Tuning a minibinder against a staphylococcal oxidoreductase

The target is an NAD(P)H-dependent oxidoreductase from Staphylococcus, or possibly one domain of it: NISLTLPHGYHSQITEQQMELIESIHSSDTLIFIYPLYWFNMTPIMKSFIDQVFWPEYAFSFKEKQYFKKGLWKNKKAIIVYTQGGPEIFHKLNKRLGYQVLKYPLHLSGIYNIKTYHLDNLNRSKQQRYKITKRINNMAHQIAKQV

The starting design is a 67-residue minibinder: MEKEITISRFGGSSDDDFDDLSVNIPADGKPFRVKRVKVNFDDEILKQLLLDAIDEDISFVLMIKKL

Predicted structure:
């Protein structure tokens, strides 16, 4: 059984869990997104979270014509951690598409205070576990200071 | 300082894989695994989440509220 929530079904298709998550974001000060890069993008499951939770008239409003006024999640901070098997320099050469795909929905929703972190070269670092653990420890410490 | 954290978790190789496959959203309507906790958020919690993310290919969204 496969079922998809239609993105435009405002009046009858928002579920209890969608509303719960929307309200959780509404009441939050900081959002942290953690995902691996799949083909220069977020995972399909993360994309589904965005599609279903960054819902019109809760995250942004179609009634507001000015782009910078559309967002309804003002004064929130976002932290994005993405992981990749290869080096970040190649992601940068492709304009950091794996980050930008999340940046734009966040901006539309009114969230402009965004910090990014990457865990790259994991194909090599998994062979050297202590090195990736050290990077994770340092990153976790830096992120925890901001929350 | 204690914070309320709502965690939505996706992916991985555990029994929870079937719950994450509910991104295909069954009629009963709970496609995402959600856990809500009141904790002192610190780097140890985040370290474990990051290790899980790279070891199990799990994605997370943390929604953090100051109490």
């Amino acid at each position: 059984n496969i079922s998809l929530t239609l993105p435009h079904g405002y009046h009858s298709q928002i579920t209890e869990q969608q509303m719960e998550l929307i309200e959780s974001i509404h009441s939050s000060d900081t959002l942290i997104f953690i995902y691996p890069l799949y083909w220069f993008n977020m995972t399909p499951i993360m994309k589904s979270f965005i599609d279903q939770v960054f819902w019109p008239e809760y995250a942004f409003s179609f009634k507001e014509k000015q782009y910078f006024k559309k967002g309804l999640w003002k004064n929130k901070k976002a932290i994005i951690v993405y992981t990749q098997g290869g080096p970040e320099i190649f992601h940068k050469l492709n304009k950091r598409l794996g980050y930008q795909v999340l940046k734009y929905p966040l901006h539309l929703s009114g969230i402009y205070n965004i910090k990014t972190y990457h865990l790259d070269n994991l194909n090599r670092s998994k062979q050297q576990r202590y090195k990736i653990t050290k990077r994770i420890n340092n990153m976790a410490h830096q992120i925890a200071k901001q929350v | 300082m204690e914070k309320e954290i709502t965690i939505s978790r996706f992916g991985g190789s555990s029994d929870d894989d079937f719950d994450d496959l509910s991104v295909n959203i069954p009629a009963d309507g709970k496609p995402f695994r959600v856990k809500r906790v009141k904790v002192n958020f610190d780097d140890e919690i985040l370290k474990q989440l990051l290790l899980d993310a790279i070891d199990e290919d799990i994605s997370f969204v943390l929604m953090i509220k100051k109490l």

The site centers on a target strand running from Asp29 to Pro36, which pairs with the binder's third strand through backbone hydrogen bonds. On one side, target helices present Leu21, Ile45, Met46 and Phe49. On the other, the binder's helix lies against the target's last helix, around Ile136 and Ala140. Every structure here is a computed model and every binding outcome a prediction, with nothing measured. Each round mutates the best design so far, called the template.

Round 1. F32N/V61Y vs. the template, in predicted binding: a large advantage to the template. The binder's loop residue Phe32 rests against target Gln17, Leu21, Ser48, Phe49 and Gln52, whereas the small, polar Asn32 finds no lasting partner. On the third strand, Tyr61 gives up valine's contacts with target Phe33, Met46 and Phe49 and pairs with Ile34 instead. Losing an aromatic anchor and crowding the strand are both plausible causes, and this round cannot separate them.

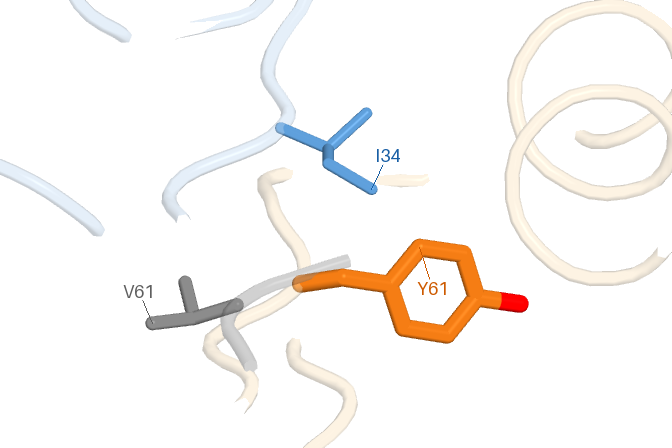
V61Y beside target Ile34, with the old binder laid onto the new pose; the old side chain is gray, the new one orange and the target's residues blue. In every panel, a dashed line is a polar contact in that particular model; some don't hold up in repeat predictions, and the text doesn't count them.

Round 2. The N24H variant is likely to bind the target about as well as the template. Neither asparagine nor histidine makes steady contact with the target from this binder loop, so the new ring seems to have nothing to work with.

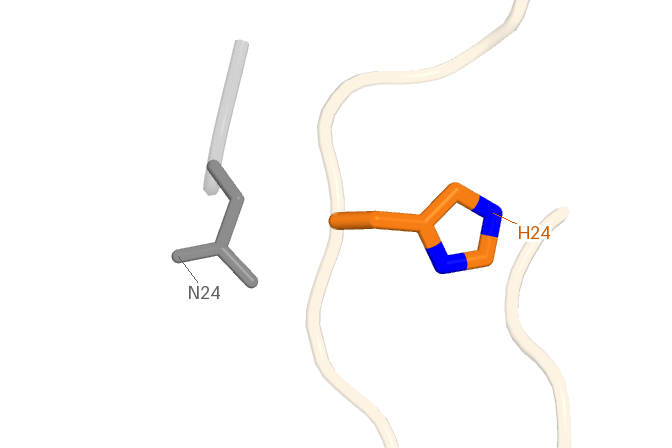
N24H, with the old binder laid onto the new pose and no target residue near enough to draw.

Round 3. The predicted affinity conferred by S59N exceeds that of the template. Ser59, on the binder's third strand, hydrogen-bonds to target Thr43 and touches Tyr35. Asparagine lets go of Tyr35 but keeps the hydrogen bond and also packs against Thr43. Nearby, binder Asp57 picks up target Pro36, while farther along binder Met63 loses Phe49. The longer amide may simply fit this polar spot more snugly. S59N joins the template.

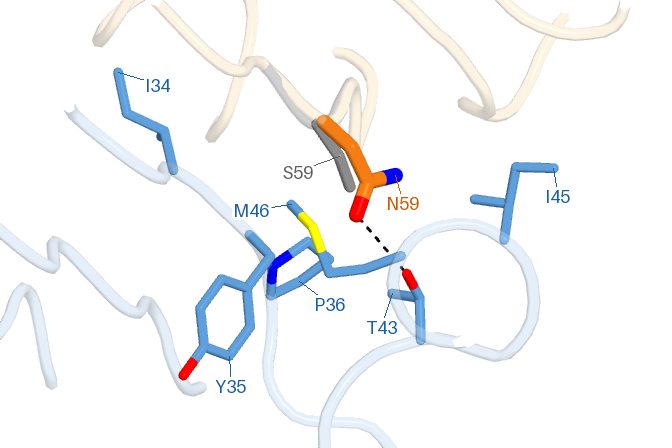
S59N among target Tyr35, Pro36, Thr43 and their neighbors.

Round 4. The F10Y/P31N variant's modeled grip on the target is looser than before. Phe10, on the binder's first strand, covers target Ile45, Met46 and Phe49, but tyrosine holds only Ile45. In the binder's loop, Pro31 merely grazes target Gln17 and Gln52, and asparagine makes no stable contact. Its neighbors slip too: binder Lys30 loses target Gln17, and binder Phe32 stops packing against Gln17 and Ser48. The hydroxyl may suit the greasy patch poorly, or the loop may need proline's stiffness.

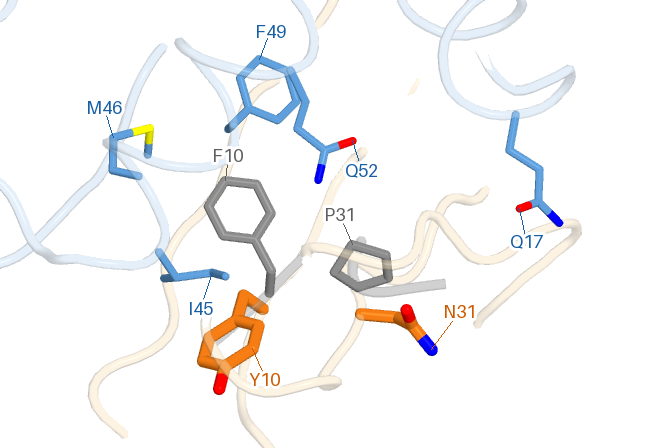
F10Y/P31N with target Gln17, Ile45, Met46, Phe49 and Gln52.

Round 5. F60K/V61I vs. the template, in computed binding: the template wins by a wide margin. The mutated strand residues keep their partners, with Lys60 on target Ile34 and Ile61 on target Phe33, Met46 and Phe49. Other contacts shift, including binder Leu50 coming off Ile34, but these do little to explain so large a drop. Putting a charge in hydrophobic surroundings could be costly, as could the extra bulk at 61.

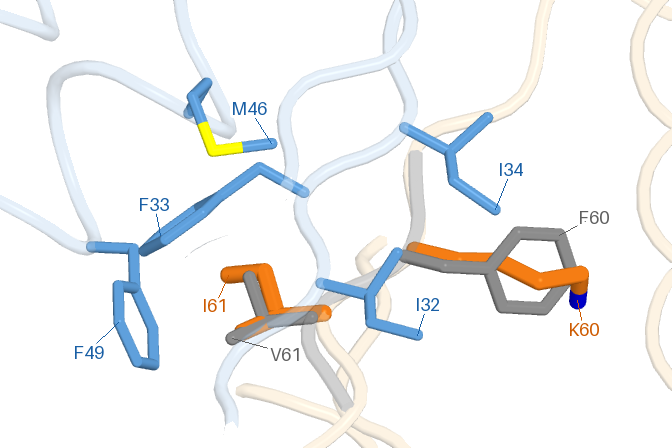
F60K/V61I against target Ile32, Phe33, Ile34, Met46 and Phe49.

Round 6. The L62I variant is expected to bind about as well as the template. Both side chains lie against target Ile32, and the backbone pairing with that residue survives, although binder Ile64 loses its hydrogen bond to target Ser28. Isoleucine is equally hydrophobic and comfortable in strands, which probably makes this an even trade. The template keeps leucine.

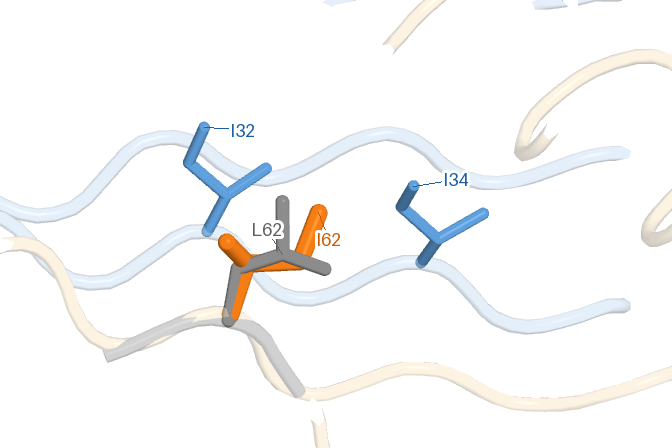
L62I next to target Ile32 and Ile34.

Round 7. The affinity predicted for K3H/D43P surpasses the template's. His3, on the binder's first strand, touches target Val147 just as lysine does. Near the start of the binder's helix, Asp43 contacts only target Ala140, while proline reaches His141 and Ala144 too. Proline is often at home in a helix's first turn, and an uncharged side chain plausibly suits this alanine-rich surface. Neither mutation is tested alone, so the credit is shared, and both join the template.

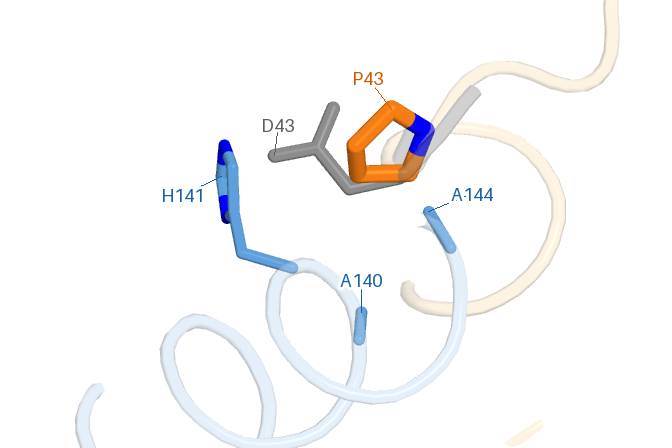
D43P facing target Ala140, His141 and Ala144.

Round 8. L62I returns on the updated template, and its predicted grip is no tighter or looser than before. The strand residue again keeps its pairing and packing with target Ile32. Binder Ile64 loses its hydrogen bond to target Ser28 and its packing on Thr30, at no apparent cost.

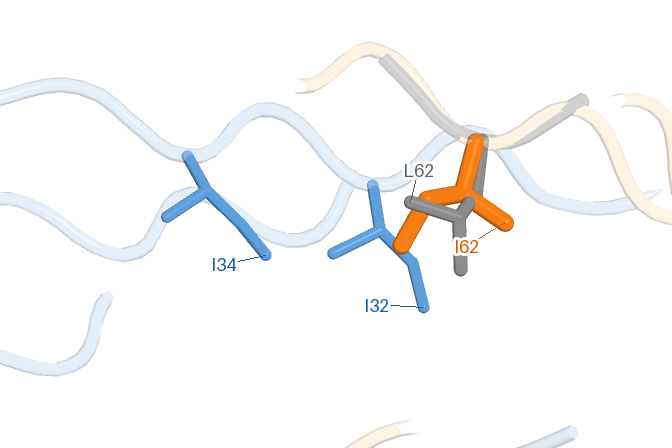
L62I with target Ile32 and Ile34.

Round 9. K47E vs. the template, in predicted binding: a tie. Lys47, on the binder's helix, leans on target Ile136. Glutamate does the same, and adds packing and a hydrogen bond with Asn137. Such a bond, if exposed, competes with water, which may be why it earns no place in the template.

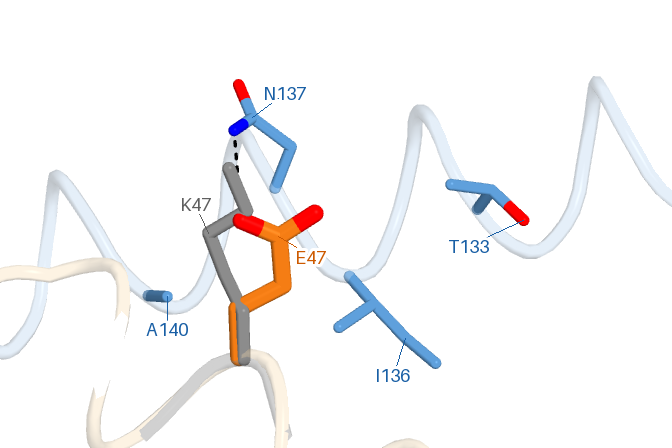
K47E near target Thr133, Ile136, Asn137 and Ala140.

Round 10. The A53S variant is likely to bind about as avidly as the template. Ala53, in the binder's helix, only brushes target Ile34, and serine brushes Pro36 as well. Contacts this light apparently give the hydroxyl little to gain or disturb.

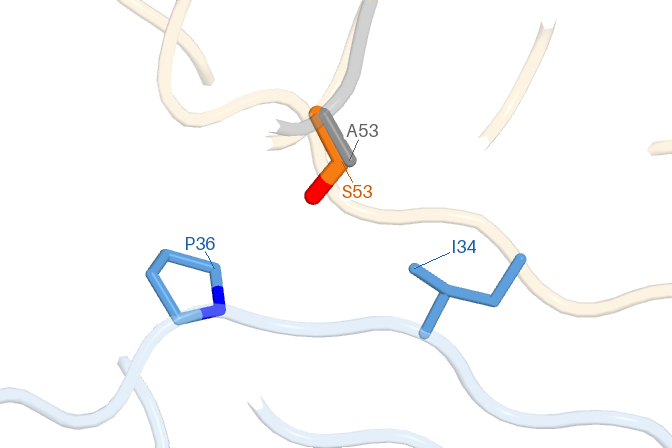
A53S beside target Ile34 and Pro36.

Round 11. The computed affinity conferred by P43A matches that of the template. Alanine keeps the binder's helix against target Ala140 and His141 but falls short of Ala144, while binder Phe41 gains target Ile32. The proline ring therefore looks dispensable, and the gain in round 7 may owe more to removing aspartate or to His3. Proline stays in the template.

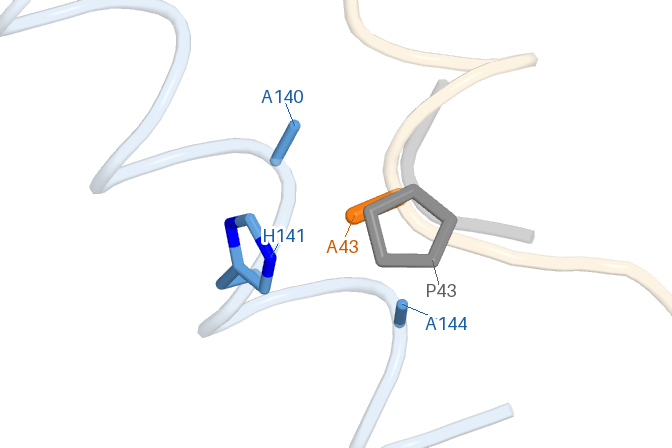
P43A opposite target Ala140, His141 and Ala144.

Round 12. The K47R variant's expected hold on the target is neither firmer nor weaker than before. Arginine retains the helix's contact with target Ile136 and extends to Asn137. Lysine, glutamate and arginine all fare alike here, suggesting that charge matters little so long as the side chain's carbon stem can rest on Ile136.

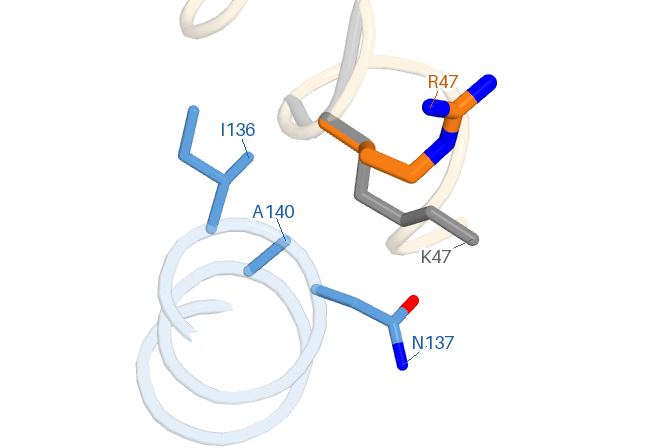
K47R with target Ile136, Asn137 and Ala140.

Round 13. L46V/K47E vs. the template, in modeled binding: a draw. Though shorter than leucine, Val46 still reaches from the binder's helix to target Ala140 and Ile143. Glu47 repeats its hydrogen bond to target Asn137, and binder Leu50 gains Met139. Since K47E is neutral alone, position 46 seems to accept a smaller hydrophobic residue.

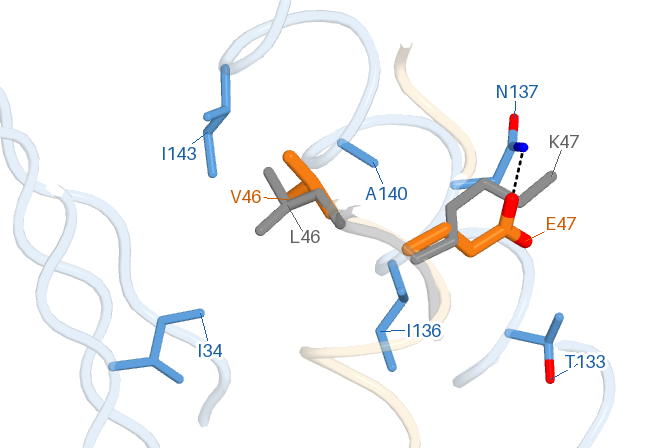
L46V/K47E along target Ile136, Asn137, Ala140 and Ile143.

Round 14. The A53P/I54L variant is likely to bind far less avidly than the template. Ile54, on the binder's helix, nestles among target Thr83, Leu122, Ile132 and Ile136, but leucine keeps only Leu122. Pro53 loses alanine's light touch on target Ile34. Binder Leu50 trades target Val81 for Leu119, and the salt bridge from binder Asp55 to target Arg129 breaks. Proline this late in a helix interrupts backbone hydrogen bonding and could displace the whole segment, though leucine's different shape may also be responsible.

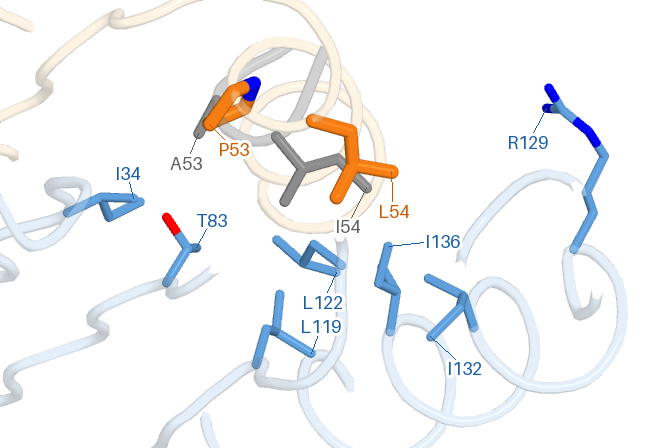
A53P/I54L amid target Ile34, Thr83, Leu122, Arg129, Ile132 and Ile136.

Round 15. The predicted affinity conferred by K47E/L50I equals that of the template. Glu47 bonds to target Asn137 once more. Leu50 reaches from the binder's helix to target Ile34, Val81 and Ile136, while isoleucine keeps only Ile136, and binder Ile54 loses its own contact with that residue. The thinner packing does not account for a tie, but a similarly sized hydrophobic residue appears adequate here.

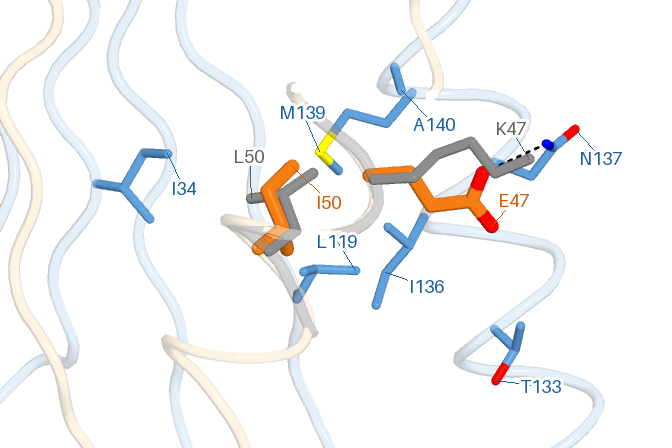
K47E/L50I with target Ile34, Leu119, Ile136, Asn137 and Met139.

Round 16. The F41Y variant's computed grip is the same as before. From the loop preceding the binder's helix, either ring lies against target Ala144 and Val147. The hydroxyl adds no contact and presumably has room at this edge of the site.

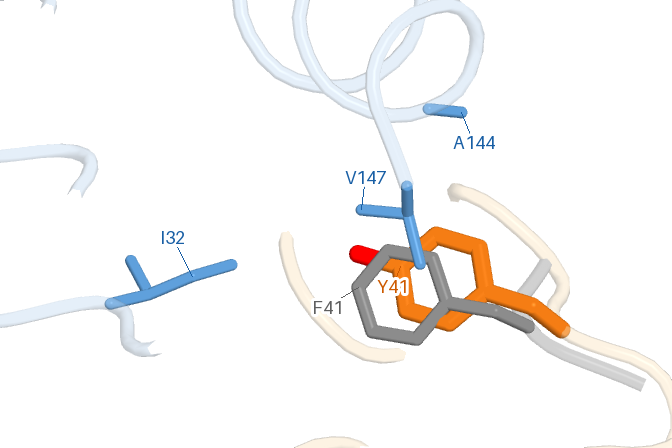
F41Y near target Ile32, Ala144 and Val147.

Round 17. S22R vs. the template, in predicted binding: neither has the edge. Ser22, in a binder loop, just skims target Ile45, and arginine settles on no target residue. The long, charged side chain probably stays in solvent.

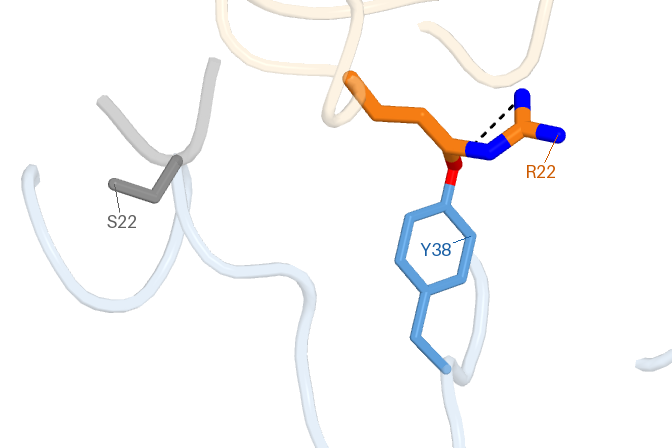
S22R and target Tyr38, with the old binder laid onto the new pose.

Round 18. The L50Y/I64Y variant is expected to bind much more weakly than the template. On the binder's helix, Tyr50 keeps leucine's partners, adds target Thr83, Leu119 and Met139, and hydrogen-bonds to the backbone of Tyr82. On the third strand, Tyr64 stays paired but loses the hydrogen bond to target Ser28 and the packing on Thr30. Binder His3 also leaves target Val147, and binder Met63 leaves Leu21. The Ser28 and Thr30 losses are harmless in round 8, so overcrowding by one or both rings is a likelier cause. More contacts need not mean a better fit.

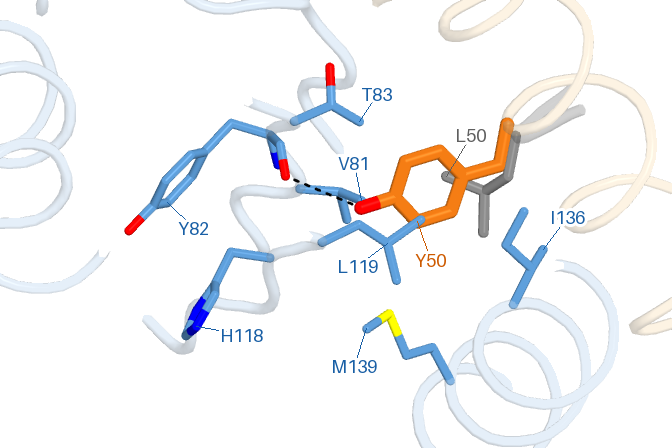
L50Y among target Val81, Tyr82, Thr83, Leu119, Ile136 and Met139.

Round 19. The modeled affinity conferred by A53S/L62I is level with the template's. Ser53 on the helix again grazes target Ile34 and Pro36, and Ile62 on the strand stays paired with target Ile32. Binder Met63 and Ile64 shed contacts with target Leu21, Ser28 and Thr30, yet mutations that are neutral apart remain neutral together.

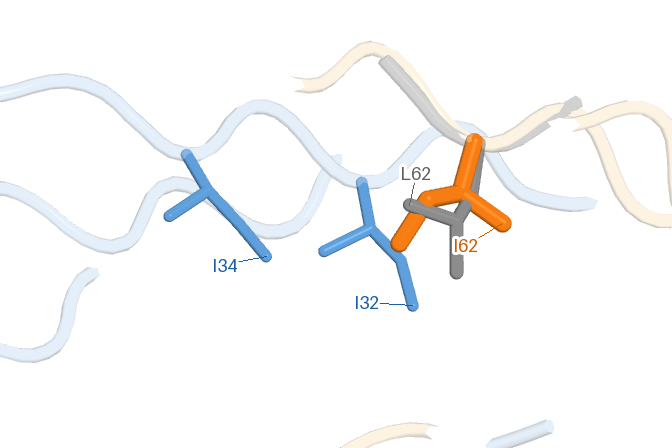
L62I alongside target Ile32 and Ile34.

The best design overall comes from round 7 and carries K3H/D43P/S59N. It is predicted to bind better than the starting design, with a confidently modeled interface.

Its sequence is: MEHEITISRFGGSSDDDFDDLSVNIPADGKPFRVKRVKVNFDPEILKQLLLDAIDEDINFVLMIKKL

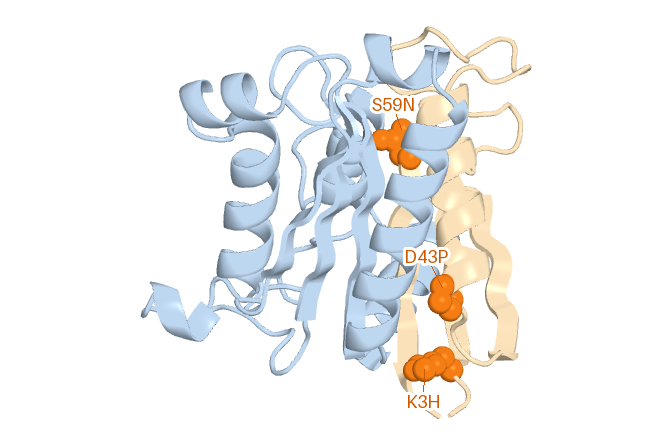
The final complex, with the target pale blue, the binder pale orange and the side chains that differ from the start shown as orange spheres.

For this target, the predictions favor a binder strand paired along target Asp29 to Ile34 and lined with hydrophobic side chains: Phe60, Val61, leucine or isoleucine at 62, Met63 and Ile64. At its start, Asn59 is preferred to serine for meeting target Thr43. Binder Phe10 and Phe32 supply aromatic cover for the patch around target Ile45 and Phe49.

Against the target's last helix, the models favor a small, uncharged residue at binder position 43, with His3 retained at the rim. They accept leucine or valine at 46, leucine or isoleucine at 50, and either phenylalanine or tyrosine at 41. Ile54 and the salt bridge from Asp55 to target Arg129 look worth preserving, while binder positions 22, 24 and 47 tolerate the changes tried.

The predicted setbacks all involve paired mutations, so the warnings are tentative: avoid added polarity at binder positions 10, 32 and 60, extra bulk at 50, 61 and 64, replacing Pro31, and putting proline late in the helix.